The target was the C-terminal domain of a Spo0A-like sporulation initiation protein from Eubacteriales. Its site was a largely helical surface where acidic side chains lay among hydrophobic ones, and the binder was an antibody Fv.

Target sequence: MRKIKFEEMMRAIGQREGISASEVEREIQLAIDLGFNNRDEKVKAEWAKIPFKGERPTPQEVIEYMCKKLR

Starting Fv: VH: EVQLVESGAEVKKPGASVKVSCKASGYTFTSYSIHWVRQAPGQRLEWMGWINAKKGNKKYSQKFQDRVTITRDTSASTAYMELSSLRSEDTAIYYCARLTERRAPSSGNYYIYFLDYWGQGTLVTVSS VL: QSALTQPASVSGSPGQSITISCTGTSSDSIFLLQFSWFQQHPGKAPKLMLYDASNRPSGVSSRFSGSKSGNTASLTISGLQAEDEADYYCSSRGLFRSYVFGGGTKLTVL

Numbering runs sequentially along each chain, with H: marking the heavy chain, L: the light chain, and no prefix the target. All structures and binding effects here were computed, not measured.

At the outset, CDR-L3 lay across target E17, E23 and E27 and the hydrophobic I13, I19 and V24. CDR-L1 and CDR-H3 met the helix around L30, while CDR-H2 reached E17 and the loop residue G18. Each design was made from, and compared with, the best one so far, the parent.

The first replacement was L to V at position L:33, in CDR-L1, where the leucine rested against target L30, A31 and L34. When introduced into this binder, it was predicted to impair binding severely. The complex could not be modelled with confidence. Valine is shorter and branches nearer the backbone, so it may have fallen short of that hydrophobic patch.

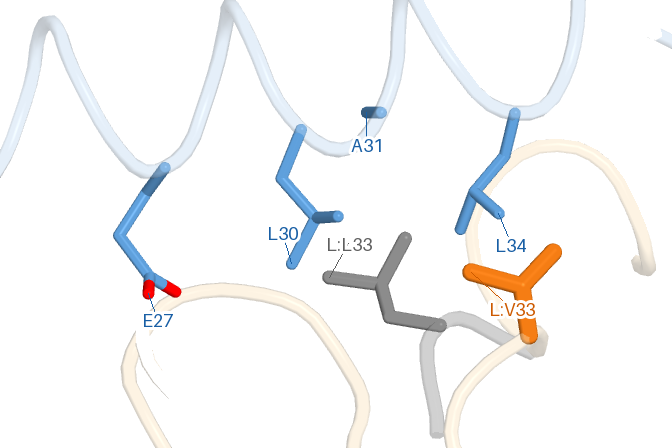
L to V at L:33, laid onto the parent's pose near target L30, A31 and L34, with the old side chain gray, the new one orange and target residues blue. Throughout, dashed lines are the polar contacts of just the one model drawn; the text follows the consensus of the predictions, so the two can differ.

Next came L to S at position L:95, a CDR-L3 leucine that leaned on target E27. The variant lost much of its predicted affinity, and its placement was uncertain. A small, polar serine presumably could not cover the aliphatic stem of the glutamate as leucine had.

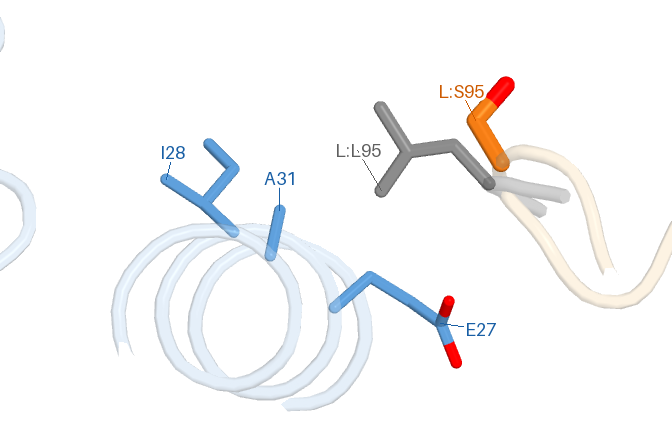
L to S at L:95, with target E27, I28 and A31.

In the same loop, R to Y at position L:97 removed an arginine that formed a salt bridge with target E23. Predicted binding surpassed that of the parent, and this design took its place. The tyrosine hydrogen-bonded to E23 and lay against I19 and E27, while H:W50 gained contact with G18 and I19. The ring probably added a broad packing surface without giving up a polar link to E23.

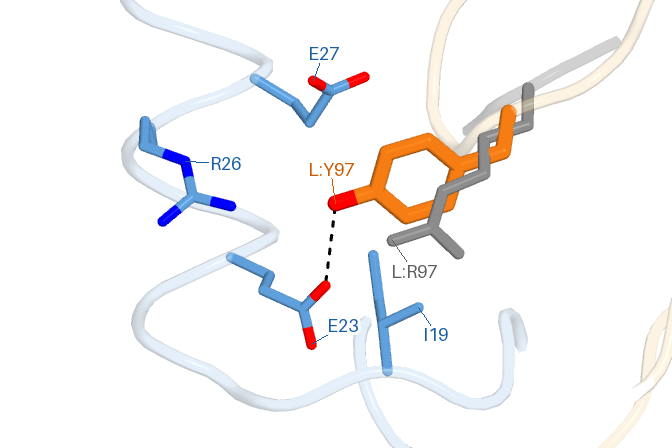
R to Y at L:97, with target I19, E23, R26 and E27.

Its neighbour was changed by S to R at position L:98, where the serine had no lasting contact with the target. In the predicted comparison, the advantage went to the variant, which became the parent. The arginine formed a salt bridge with E17, and H:K59 gained packing against E17 and a hydrogen bond to the R16 backbone. A long, positive side chain apparently reached an acid that serine could not.

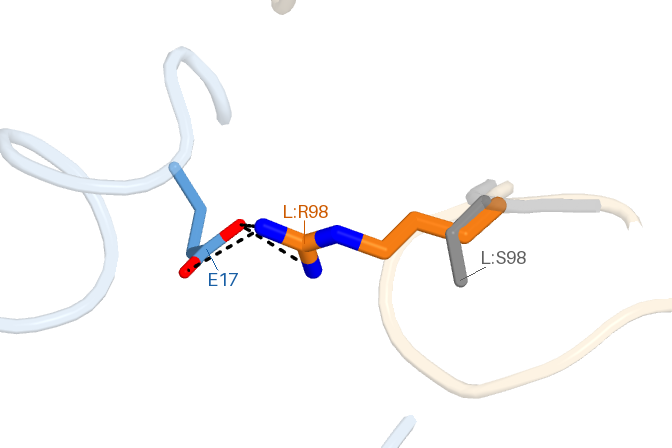
S to R at L:98, with target E17.

Y to L at position L:97 replaced a tyrosine that, in this parent, touched I19 and E27 and hydrogen-bonded to E23 and R26. The replacement was predicted to weaken binding greatly. Leucine only grazed E27, and R26 lost its salt bridge with H:E101 and its hydrogen bond with H:Y113. Hydrophobic character alone seemed insufficient without the reach and hydroxyl of tyrosine.

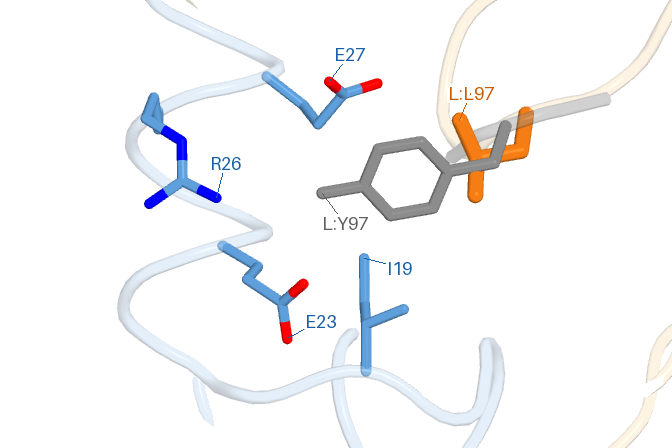
Y to L at L:97, with target I19, E23, R26 and E27.

F to W at position L:96 enlarged a ring that nestled among target I13, E17, I19, V24 and E27, with its backbone hydrogen-bonded to E27. The variant lost affinity in the prediction. Tryptophan kept all those contacts and added I28, so the contacts alone did not explain the loss. The larger ring may have fitted the space less comfortably.

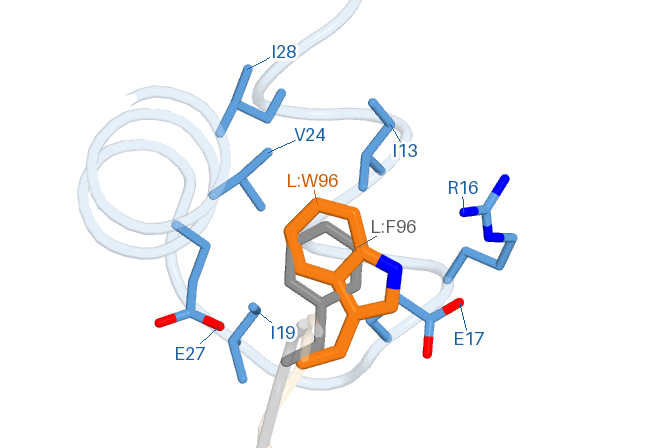
F to W at L:96, with target I13, E17, I19, V24, E27 and I28.

In CDR-H2, K to I at position H:59 exchanged a lysine that lay along E17, formed a salt bridge with it and hydrogen-bonded to the R16 backbone. Modelled binding trailed that of the parent. Isoleucine still touched E17 but made neither polar interaction, which suggested that the lysine's amino group mattered.

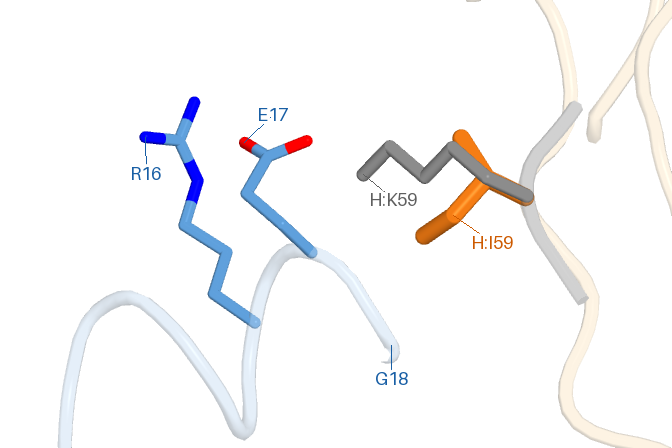
K to I at H:59, with target R16, E17 and G18.

K to Y at position H:59 put an aromatic ring in place of that same link to R16 and E17. The computed advantage lay with the parent. Tyrosine likewise retained only the packing against E17, its hydroxyl evidently no substitute for the charged tip of lysine.

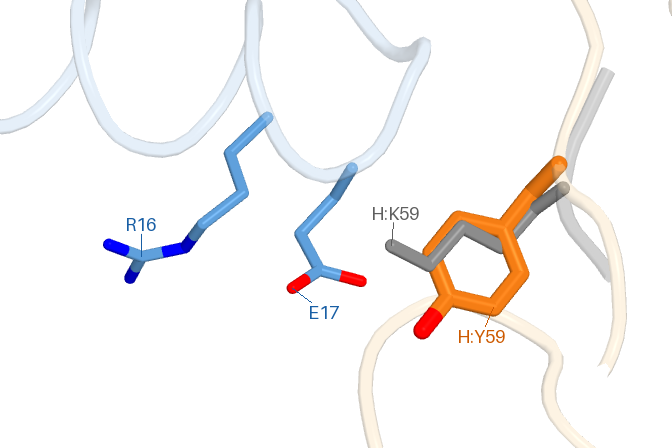
K to Y at H:59, with target R16 and E17.

Back in CDR-L3, R to Q at position L:93 neutralised an arginine that was paired with target E27. In this binder, the change was predicted to impair binding badly. No reliable docking arrangement emerged. Glutamine can donate hydrogen bonds, but it is shorter and uncharged, and the salt bridge was probably what it failed to replace.

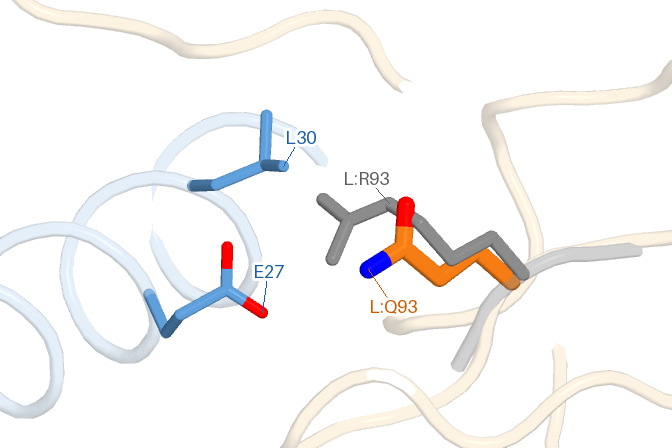
R to Q at L:93, laid onto the parent's pose, with target E27 and L30.

Y to R at position H:113, in CDR-H3, replaced a tyrosine that hydrogen-bonded to target R26. The variant's predicted affinity fell sharply. The arginine found a salt bridge with E27 but sat close to the positive R26, and the binder shifted. H:N109 and H:Y110 picked up N37 and D33, respectively, while contacts from H:N57 to G18, H:Y110 to L30 and H:Y111 to R26 disappeared. Repulsion from R26 may have driven the rearrangement.

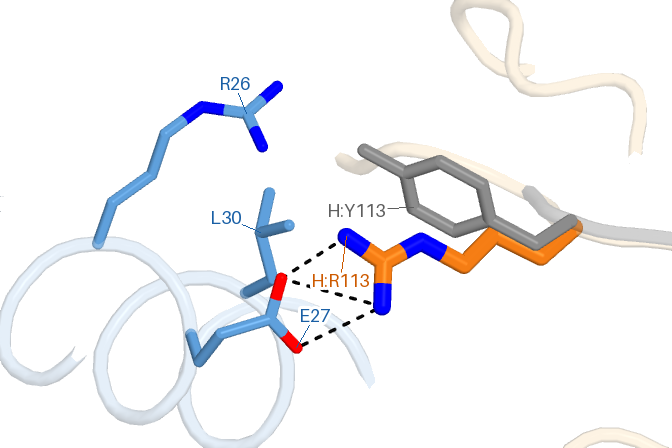
Y to R at H:113, with the old binder laid onto the new pose beside target R26, E27 and L30.

G to L at position L:94 added a side chain to CDR-L3 where glycine only brushed E27. Predicted binding exceeded that of the parent, and the replacement was carried forward. Leucine itself made little more contact with E27. Elsewhere, L:F31 came against A31, and the salt bridge between H:E101 and R26 was lost. These contacts offered no clear explanation, though leucine might have steadied the loop or its packing with CDR-L1.

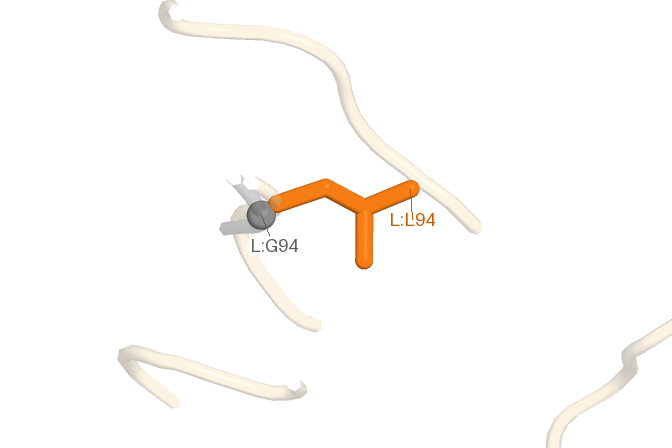
G to L at L:94, with no target residue close enough to be drawn.

R to Y at position L:93 again removed the arginine that formed a salt bridge with E27. The prediction favored the parent by a wide margin. Tyrosine touched E27 and hydrogen-bonded to it, H:Y113 gained a hydrogen bond there too, and H:E101 paired with R26 again. However, L:F31 left A31 and L:Y97 lost its packing against E27. Taken with the glutamine result, this suggested that neutral hydrogen bonding could not stand in for the charge.

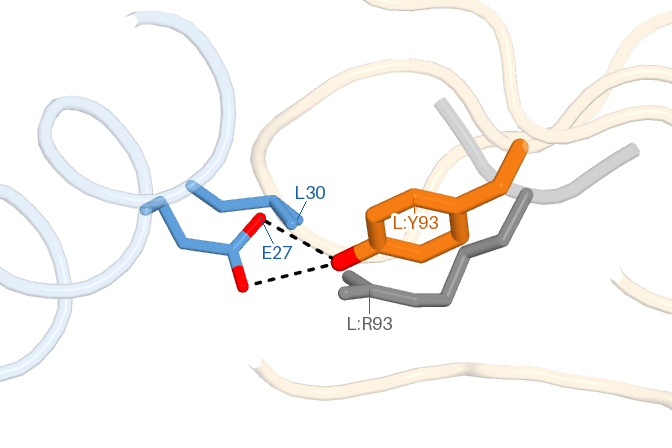
R to Y at L:93, with target E27 and L30.

Y to R at position L:97 restored the starting residue where tyrosine now contacted I19 and E27 and hydrogen-bonded to E23. The reversal was expected to impair binding strongly. Arginine reached I19 and remade the salt bridge with E23, but did not rest against E27. As in the earlier comparison, a ring with a polar tip seemed to suit this spot better than a charge.

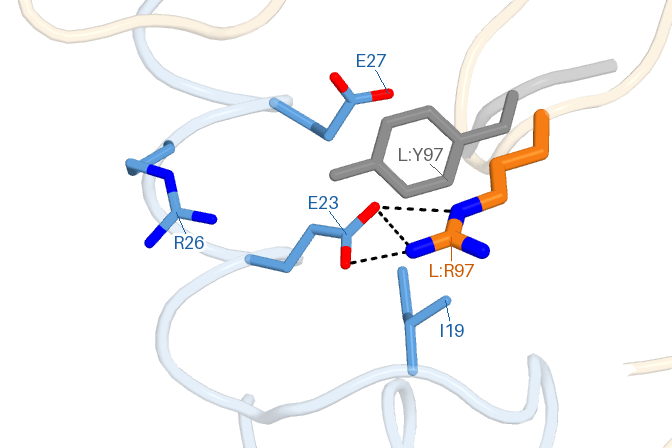
Y to R at L:97, with target I19, E23, R26 and E27.

F to N at position L:96 put a small amide in place of the ring enclosed by I13, E17, I19, V24 and E27. The variant suffered a large loss of predicted affinity, and the model could not place it reliably. Asparagine would likely have left the hydrophobic residues poorly covered.

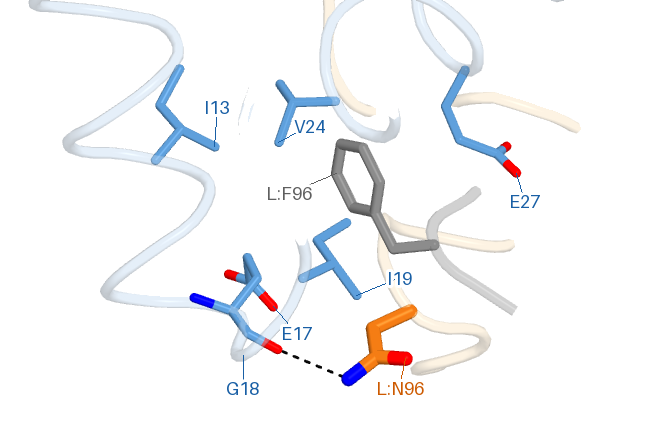
F to N at L:96, with target I13, E17, I19, V24 and E27.

R to Y at position L:98 replaced the arginine paired with E17. Computed binding fell far behind that of the parent. Tyrosine made a hydrogen bond to E17 in place of the salt bridge, and L:F31 lost contact with A31. Since arginine had also outdone serine here, positive charge was the likely requirement.

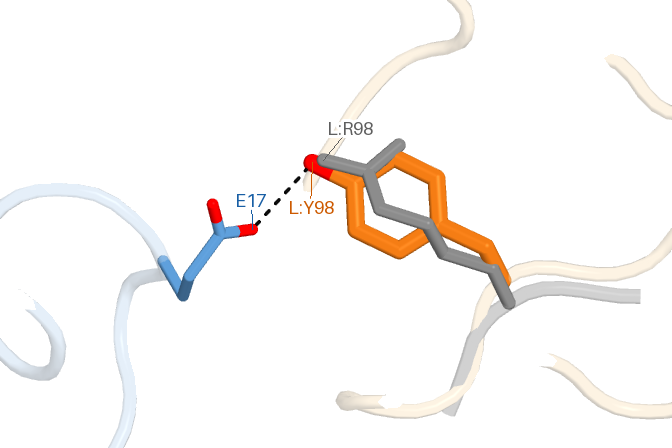
R to Y at L:98, with target E17.

F to L at position L:96 kept a hydrophobic side chain at the position facing I13, E17, I19, V24 and E27. The predicted advantage went heavily to the parent, and the variant had no dependable binding geometry. Together with tryptophan and asparagine, leucine pointed to a need for an aromatic ring of about phenylalanine's size.

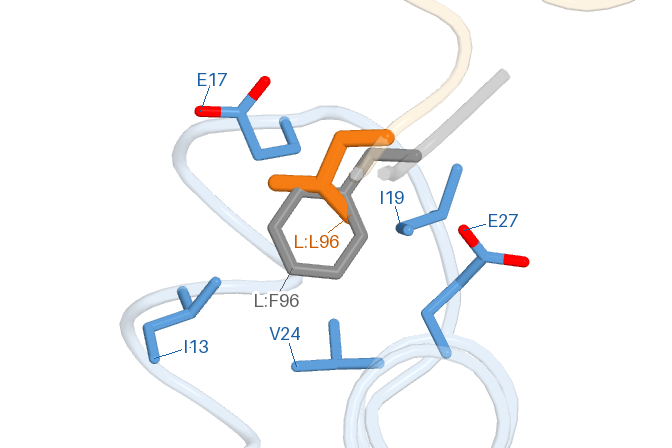
F to L at L:96, with target I13, E17, I19, V24 and E27.

K to I at position H:59 was then made in the parent carrying L:L94, where the lysine touched E17 and hydrogen-bonded to the R16 backbone but showed no salt bridge. Here the replacement was predicted to impair binding severely. Isoleucine again kept only the contact with E17. The backbone hydrogen bond, missing from every variant at this position, was therefore a plausible part of the lysine's value.

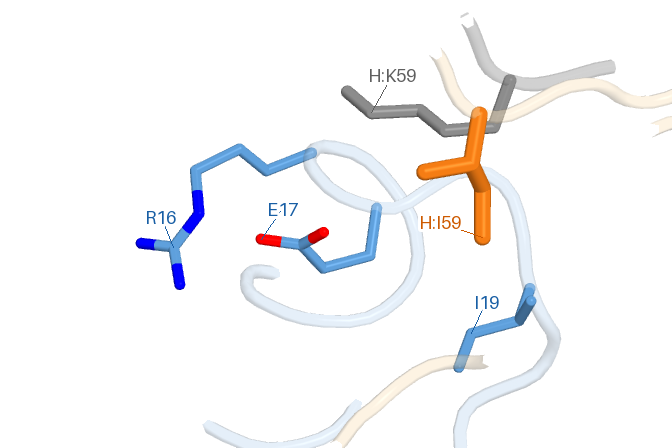
K to I at H:59, with target R16, E17 and I19.

The best design overall carried three replacements, all in CDR-L3: G to L at position L:94, R to Y at position L:97 and S to R at position L:98. It was predicted to bind far better than the starting Fv, and its interface was modelled with confidence.

Final Fv: VH: EVQLVESGAEVKKPGASVKVSCKASGYTFTSYSIHWVRQAPGQRLEWMGWINAKKGNKKYSQKFQDRVTITRDTSASTAYMELSSLRSEDTAIYYCARLTERRAPSSGNYYIYFLDYWGQGTLVTVSS VL: QSALTQPASVSGSPGQSITISCTGTSSDSIFLLQFSWFQQHPGKAPKLMLYDASNRPSGVSSRFSGSKSGNTASLTISGLQAEDEADYYCSSRLLFYRYVFGGGTKLTVL

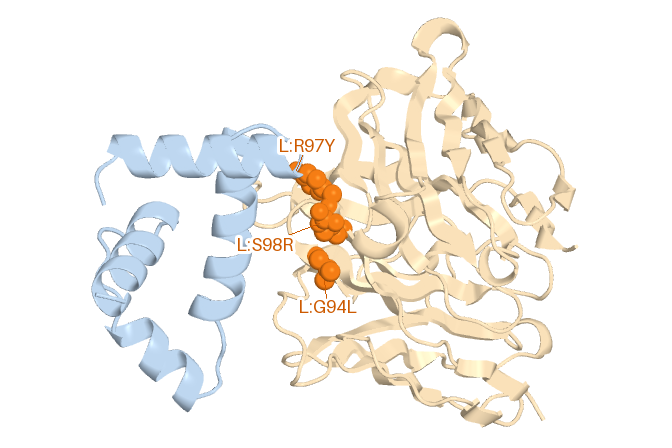
The whole final complex, with the target pale blue, the binder pale orange and side chains that differ from the start shown as orange spheres.

What the predictions favored against this target was a CDR-L3 with phenylalanine at L:96, seated among I13, I19 and V24, and arginines at L:93 and L:98 pairing with E27 and E17. They favored tyrosine at L:97 to combine packing with a hydrogen bond to E23, and lysine at H:59 to reach the R16 backbone. Leucine was preferred at L:95 against E27, at L:33 against L30, A31 and L34, and, for less clear reasons, at L:94. H:W50, H:N57, H:Y110 and L:F31 also lined the interface but were never varied.

The changes to avoid, by these predictions, were shrinking the leucines at L:33 and L:95, making L:96 larger or nonaromatic, and trading the basic residues at L:93, L:98 or H:59 for neutral ones. Positive charge did not suit every position near the target's acids, since tyrosine was favored over arginine both at L:97 and at H:113, beside R26.